Nanobody design against a Telluria haemophore haem-binding domain protein

The target was a haemophore haem-binding domain-containing protein from the Telluria group, and the sequence used may be a single domain of it. Its site combined helices and loops, with nonpolar and aromatic side chains lying beside an acidic stretch. Nothing here was measured: all structures, contacts and outcomes are computed predictions.

Target sequence: MKLRNISLATMLSVIACTVAAQAPAPAPAAQQTSATCVKQKLSSESLVSELLDEPAAREVLYKHVPALKGSDQFDMARSMPLRAIQPYAEETFTDKVLDAIDADLAKLPVCK

Starting design, a 118-residue nanobody (VHH): QVKLEESGGGLVQAGGSLRLSCAASGRGFSTYNMGWFRQTPGKERELVAAIIAFNGSTHYADSVKGRFTISRDNAKSTVYLQMNSLKPEDTAVYYCAAKKLLSPKDYWGPGTQVTVSS

Predicted starting complex, target first:
Amino acid sequence: MKLRNISLATMLSVIACTVAAQAPAPAPAAQQTSATCVKQKLSSESLVSELLDEPAAREVLYKHVPALKGSDQFDMARSMPLRAIQPYAEETFTDKVLDAIDADLAKLPVCK
Amino acid sequence: QVKLEESGGGLVQAGGSLRLSCAASGRGFSTYNMGWFRQTPGKERELVAAIIAFNGSTHYADSVKGRFTISRDNAKSTVYLQMNSLKPEDTAVYYCAAKKLLSPKDYWGPGTQVTVSS
Repeated sequence: MKLRNISLATMLSVIACTVAAQAPAPAPAAQQTSATCVKQKLSSESLVSELLDEPAAREVLYKHVPALKGSDQFDMARSMPLRAIQPYAEETFTDKVLDAIDADLAKLPVCK
Repeated sequence: QVKLEESGGGLVQAGGSLRLSCAASGRGFSTYNMGWFRQTPGKERELVAAIIAFNGSTHYADSVKGRFTISRDNAKSTVYLQMNSLKPEDTAVYYCAAKKLLSPKDYWGPGTQVTVSS
């Protein structure tokens, strides 16, 4: 036995009340519009946390290693310098990749 | 580049203990993340425990926390699973696995049977 059209009839009243429940999360449009400077000089010798917590540096990492997005194991390495990870991820963090990351990080200006 | 072989499985009564060993051969054991997985017939393989190479941190499935302990000995290229307070529900084939950070490649042993009788 199916509830054929009864669910359609209930739509007319409940939907009208959802406006108040749609209080927009304010949000995260604070994704650093034009925040191109970094808090300190960064390199592959910087901690993973320092790189990930700076949006401009984080984007440099993701440009060179897209697999980092959403990697729980990489998040666990936050207390290590990025270059110290190389032996544990040698197929991904080659010397060439790390040098390219360093070149792009060096272009990021320090905030004054 | 690493070969894995488990040992230490067998039959044990509920409440008992077993220690599984996974011997690795090949290069670079100390830089592999290591894990133990288990599988029962008709079910998917599930993670039991993992140990991270760069800092030695560990992770356990909720069903084994407080009963199982993963450890590694880099000098012997061996990872262990100490299984205490065993339950019939722990009966499975246990597999050792190795993985480098961010690598798509996983290495697996052939597995060892653990059977817990009531």

Numbering is sequential along each chain and follows no antibody scheme. In each step a script edited the parent, meaning the best nanobody design so far.

At the start, the binder's CDR1 placed T31 against target P87 and Y88, while binder N33 hydrogen-bonded to target Q73. In CDR2, I52 lay against target M76, A53 against target Y88, and F54 across target M76, A77, M80 and Y88. In CDR3, K100 made a hydrogen bond to the backbone of target P87 and a salt bridge with target E90. Binder L101 contacted target Q73 and A89, and its backbone hydrogen-bonded to that of target Y88. Binder L102 rested on target L68, T92 and F93, and binder S103 hydrogen-bonded to target E91.

Step 1 changed I to V at position 52 and L to I at position 101, and was far inferior by the score. The old side chains had met target M76 and target Q73 and A89, respectively, but the variant could not be placed reliably. Valine shortens the first side chain, and isoleucine moves the branch of the second next to the backbone. This step alone could not tell their effects apart.

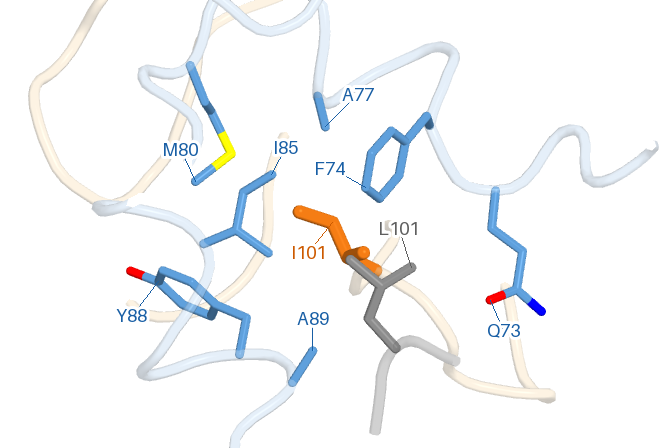
L to I at binder position 101 near target Q73, Y88 and A89, with the old side chain in gray, the new one in orange and target residues in blue. Dashes in these pictures mark polar contacts in a single prediction; the text follows the consensus of the predictions, so the two can differ.

Step 2, L to W at position 102, was superior by the score and became the parent. Tryptophan kept the leucine's contacts with target L68, T92 and F93 and also reached target A67, F74, I85 and A89. It hydrogen-bonded to target S71 and made a backbone hydrogen bond with target T92. The larger indole probably filled a mostly nonpolar hollow more fully while offering its NH to a polar partner. Nearby, binder L101 gained packing against target Y88 and binder S103 against target E91, although binder N33 lost its hydrogen bond to target Q73.

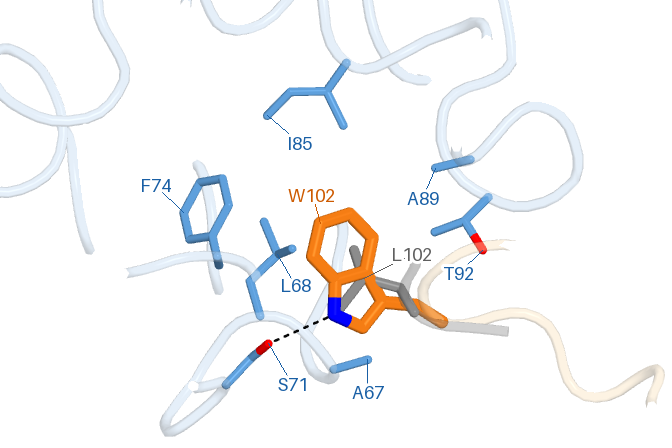
L to W at binder position 102, among target A67, L68, S71, F74, I85, A89 and T92.

Step 3 combined T to L at position 31 with S to P at position 57 and came out far inferior by the score. Binder T31 had sat against target P87 and Y88, whereas binder S57 only grazed target M76. No dependable binding mode emerged. Leucine may have fitted the CDR1 contact poorly, or proline may have strained the CDR2 backbone.

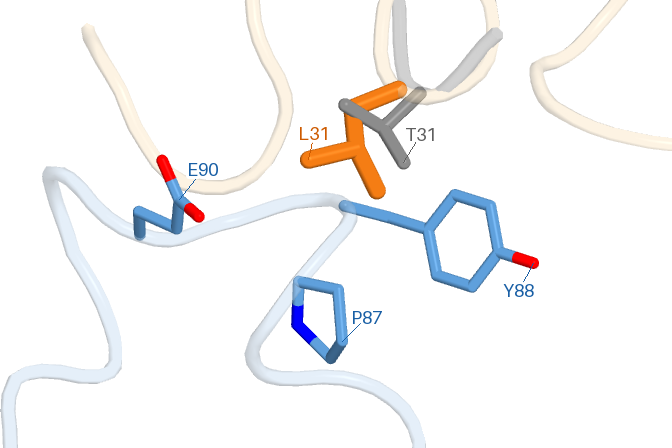
T to L at binder position 31, overlaid on the parent's pose beside target P87, Y88 and E90.

In step 4, F to H at position 54 was far inferior by the score. Phenylalanine had covered target M76, A77, M80 and Y88, and with histidine the binder's placement became uncertain. Histidine is also a flat ring, but a much more polar one, which probably suited this methionine-rich patch badly.

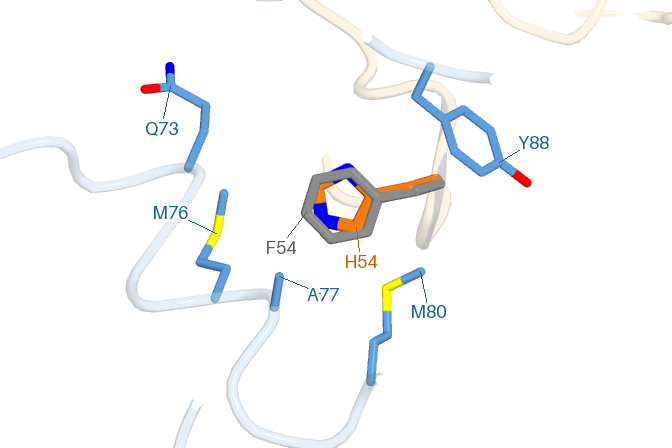
F to H at binder position 54, overlaid on the parent's pose with target M76, A77, M80 and Y88.

Step 5 made I to L at position 52, which was inferior by the score. In this parent the isoleucine only brushed target Q73 and M76, yet the leucine variant had no reliable position on the target. Such light contacts did not explain the decline.

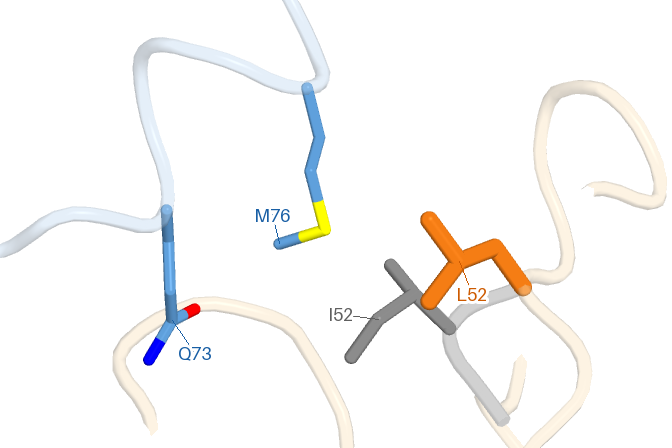
I to L at binder position 52, next to target Q73 and M76.

Step 6 paired T to I at position 31 with F to R at position 54, and the result was far inferior by the score. Both old residues had leaned on target Y88 and its neighbors, and the new complex was not modelled with confidence. Isoleucine removed a hydroxyl from CDR1, while arginine brought a charge to a nonpolar CDR2 contact. Either could have been responsible.

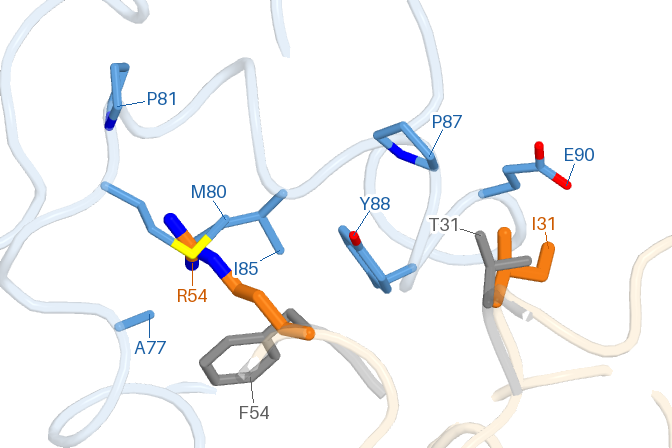
F to R at binder position 54 and T to I at position 31, overlaid on the parent's pose near target A77, M80, P87 and Y88.

With S to M at position 103, step 7 was far inferior by the score. The serine had rested against target E91 and hydrogen-bonded to it, and the variant found no settled placement. Methionine is longer and its side chain cannot donate a hydrogen bond, so it was probably a poor partner for this acidic loop.

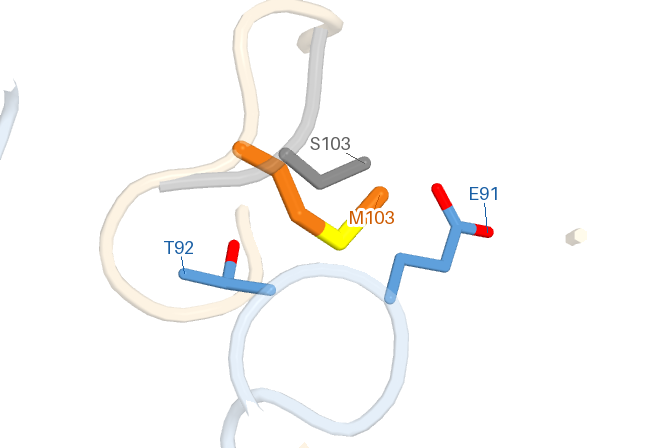
S to M at binder position 103, beside target E91 and T92.

Step 8 made L to I at position 101 alone, and by the score it was far inferior. Leucine had fitted against target Q73, Y88 and A89 while pairing its backbone with that of target Y88. With isoleucine, no trustworthy arrangement was predicted. The two are the same size and similarly nonpolar, which pointed to shape: a branch beside the main chain may have disturbed the packing or the backbone pairing. This edit may also have been enough to account for step 1.

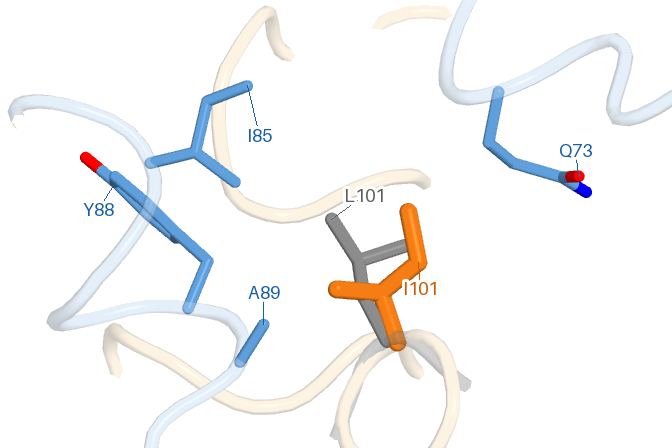
L to I at binder position 101, overlaid on the parent's pose with target Q73, I85, Y88 and A89.

Step 9, N to F at position 55, was inferior by the score. Asparagine had only skimmed target M76, whereas phenylalanine pressed against target Q73 and M76. However, the binder shifted, its F54 lost target M76, and its L101 lost target Q73. The new ring seemed to take over surface that other binder residues had already been using.

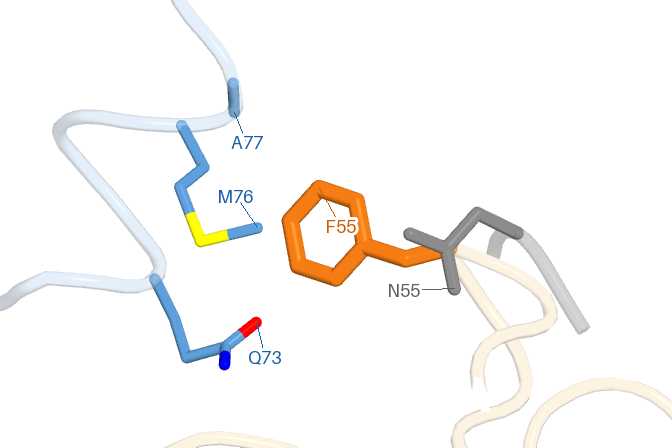
N to F at binder position 55 near target Q73, M76 and A77, with the parent overlaid on the variant's pose.

Step 10 changed F to L at position 54 and W to V at position 102, and proved far inferior by the score. One ring had covered the patch around target M80 and the other had occupied the hollow by target L68 and F74. With both replaced by smaller aliphatic groups, the binder could not be positioned with confidence. The pair alone did not show which loss mattered.

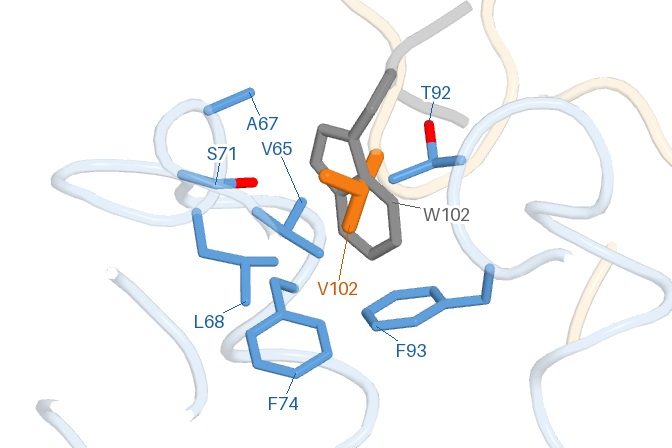
W to V at binder position 102, among target A67, L68, S71, F74, T92 and F93.

In step 11, T to S at position 31 was far inferior by the score. Threonine had contacted target P87 and Y88, while the serine variant lacked a reliable binding mode. Serine keeps the hydroxyl and lacks only a methyl group, so that methyl probably helped by packing against the target's rings or by holding CDR1 in shape.

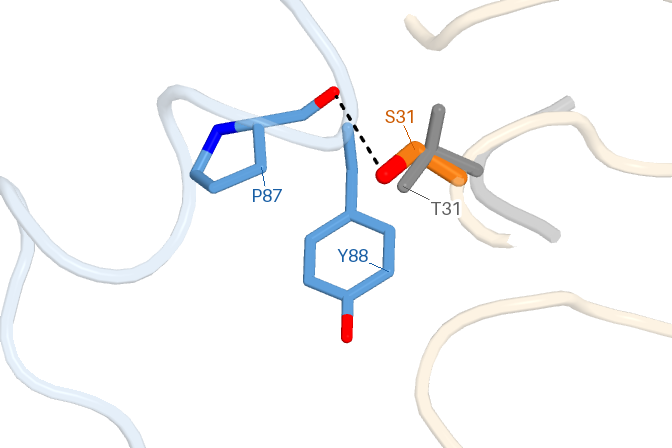
T to S at binder position 31, next to target P87 and Y88.

Step 12 introduced K to I at position 100 and was far inferior by the score. Lysine had lain along target Y88, hydrogen-bonded to the backbone of target P87 and formed a salt bridge with target E90. The variant's placement was uncertain. Isoleucine has neither the reach nor the charged amine for those polar contacts, which was the likely cause.

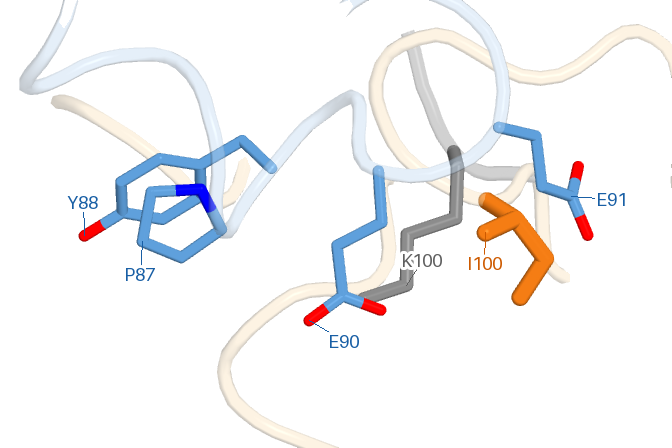
K to I at binder position 100, overlaid on the parent's pose with target P87, Y88, E90 and E91.

Step 13 combined S to I at position 30 with S to V at position 57 and was about level with the parent by the score, so neither edit was kept. Binder position 30 grazed target Y88 before and after, and binder position 57 lost its faint contact with target M76. Both seemed too peripheral for the added nonpolar bulk to count.

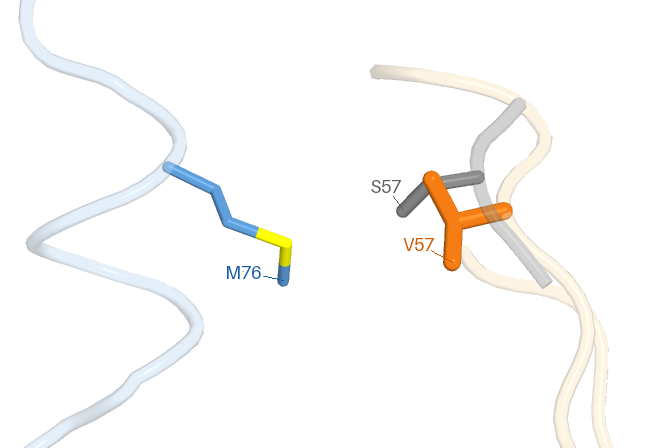
S to V at binder position 57, shown with target M76.

Step 14, W to Y at position 102, was far inferior by the score. Tryptophan had spanned the hollow lined by target L68, F74, I85 and F93 and bonded to target S71, but tyrosine gave no convincing complex. Smaller size could not be the whole reason, since leucine had been accommodated here at the start. The tyrosine's rigid ring may have directed its hydroxyl into nonpolar surroundings.

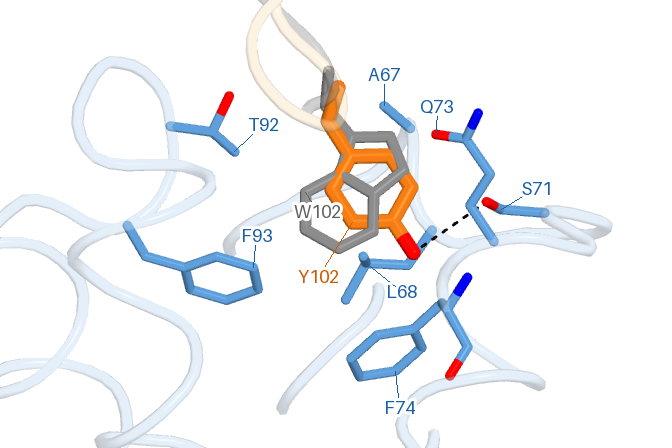
W to Y at binder position 102, among target L68, S71, F74, T92 and F93.

Step 15 made F to L at position 54 alone, which was comparable to the parent by the score and was not adopted. Leucine retained target A77, M80 and Y88 and gave up target M76. Taken with the histidine result, this suggested that the patch needed nonpolar bulk more than an aromatic ring. It also pointed to the valine at binder position 102 as the main trouble in step 10.

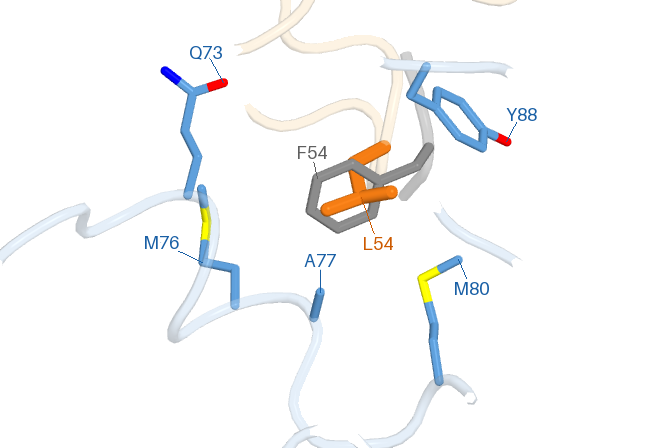
F to L at binder position 54, beside target M76, A77, M80 and Y88.

In step 16, N to Q at position 33 was superior by the score, and it joined W102 in the new parent. The asparagine had made no lasting target contact in the previous parent, and glutamine, longer by a methylene, just reached target Y88. So faint a contact did not clearly explain the gain.

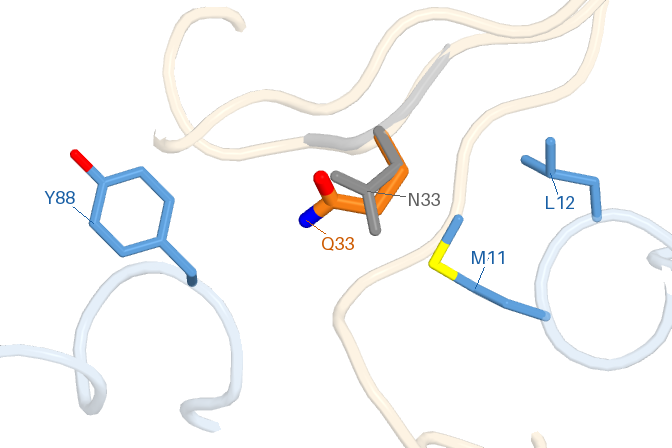
N to Q at binder position 33 near target M11, L12 and Y88, with the parent overlaid on the variant's pose.

Step 17 paired K to R at position 99 with D to E at position 106 and was superior by the score, so both edits were carried forward. Neither CDR3 position made steady contact with the target before or after, but the binder's pose shifted. Each edit kept its charge while lengthening the side chain, which may have adjusted how the loop was held. The contacts offered no direct explanation, and neither edit could be credited alone.

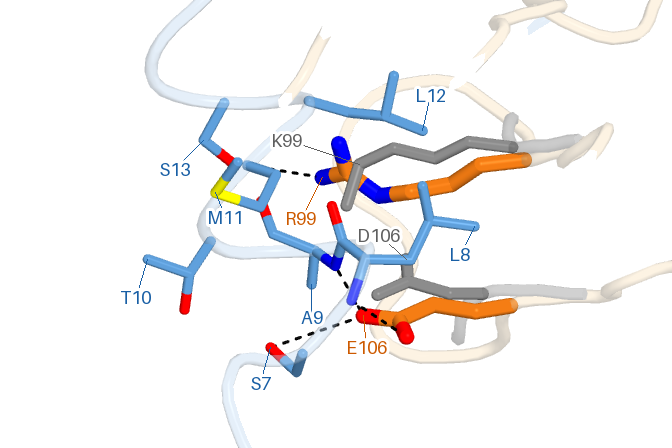
K to R at binder position 99 and D to E at position 106, shown with target S7 through S13.

Step 18 changed S to K at position 30 and T to W at position 31, and was far inferior by the score. Binder S30 had lightly touched target Y88, and binder T31 had fitted against target P87 and Y88. The variant could not be reliably placed. An indole may have been too bulky for the threonine's space, although a contribution from the lysine could not be excluded.

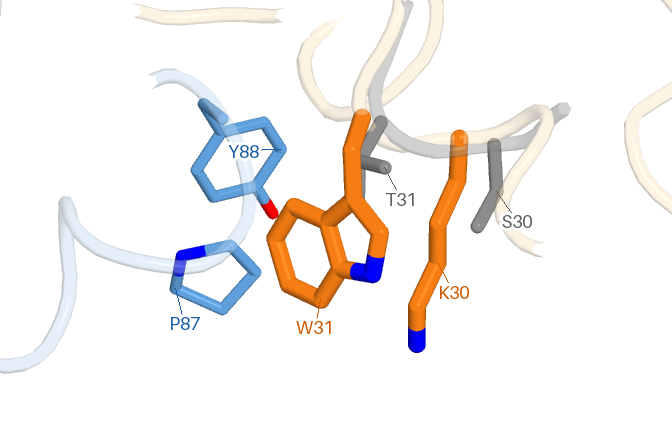
S to K at binder position 30 and T to W at position 31, overlaid on the parent's pose beside target P87 and Y88.

Step 19, I to L at position 52, was about equal to the parent by the score and was not kept. Isoleucine had only brushed target Q73, whereas leucine lay against target I15 and M76, and binder L47 and A50 gained contact with target M11. The added contacts brought no evident benefit. The same edit had been inferior in step 5, so its effect apparently depended on the rest of the binder.

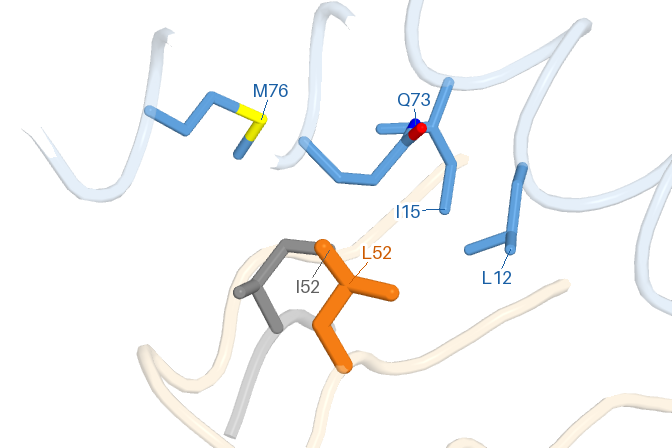
I to L at binder position 52, with target L12, I15, Q73 and M76.

The best design overall was that of step 17. It carried N to Q at position 33, K to R at position 99, L to W at position 102 and D to E at position 106. It was far superior to the start by the score, and its interface was predicted with moderate confidence. In that model the unedited binder K105 also lay against target E91 and formed a salt bridge with it.

Final design: QVKLEESGGGLVQAGGSLRLSCAASGRGFSTYQMGWFRQTPGKERELVAAIIAFNGSTHYADSVKGRFTISRDNAKSTVYLQMNSLKPEDTAVYYCAARKLWSPKEYWGPGTQVTVSS

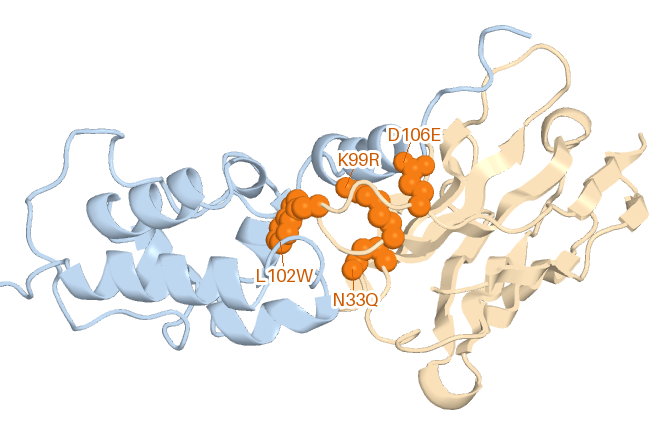
The whole final complex, with the target in pale blue, the binder in pale orange and the side chains that differ from the start as orange spheres.

Against this target, the predictions favored an interface carried by binder positions 100 to 103 of CDR3. They preferred lysine at 100 for target P87 and E90, and leucine at 101 where the backbone paired with target Y88. At 102 they preferred tryptophan, which spanned the nonpolar hollow and bonded to target S71, and at 103 a small hydrogen-bond donor facing target E91, with binder K105 alongside. Support came from threonine at binder position 31 and from a sizeable nonpolar residue, phenylalanine or leucine, at 54, both meeting target Y88 together with binder A53. Binder Q33 and the pair R99 and E106 were also favored, for reasons the contacts left unclear.

The predictions disfavored histidine at binder position 54, phenylalanine at 55, isoleucine at 100, tyrosine and probably valine at 102, and methionine at 103. Even conservative edits, such as serine at 31 or isoleucine at 101, were costly at established contacts, while extra nonpolar bulk at the peripheral positions 30 and 57 brought no predicted advantage.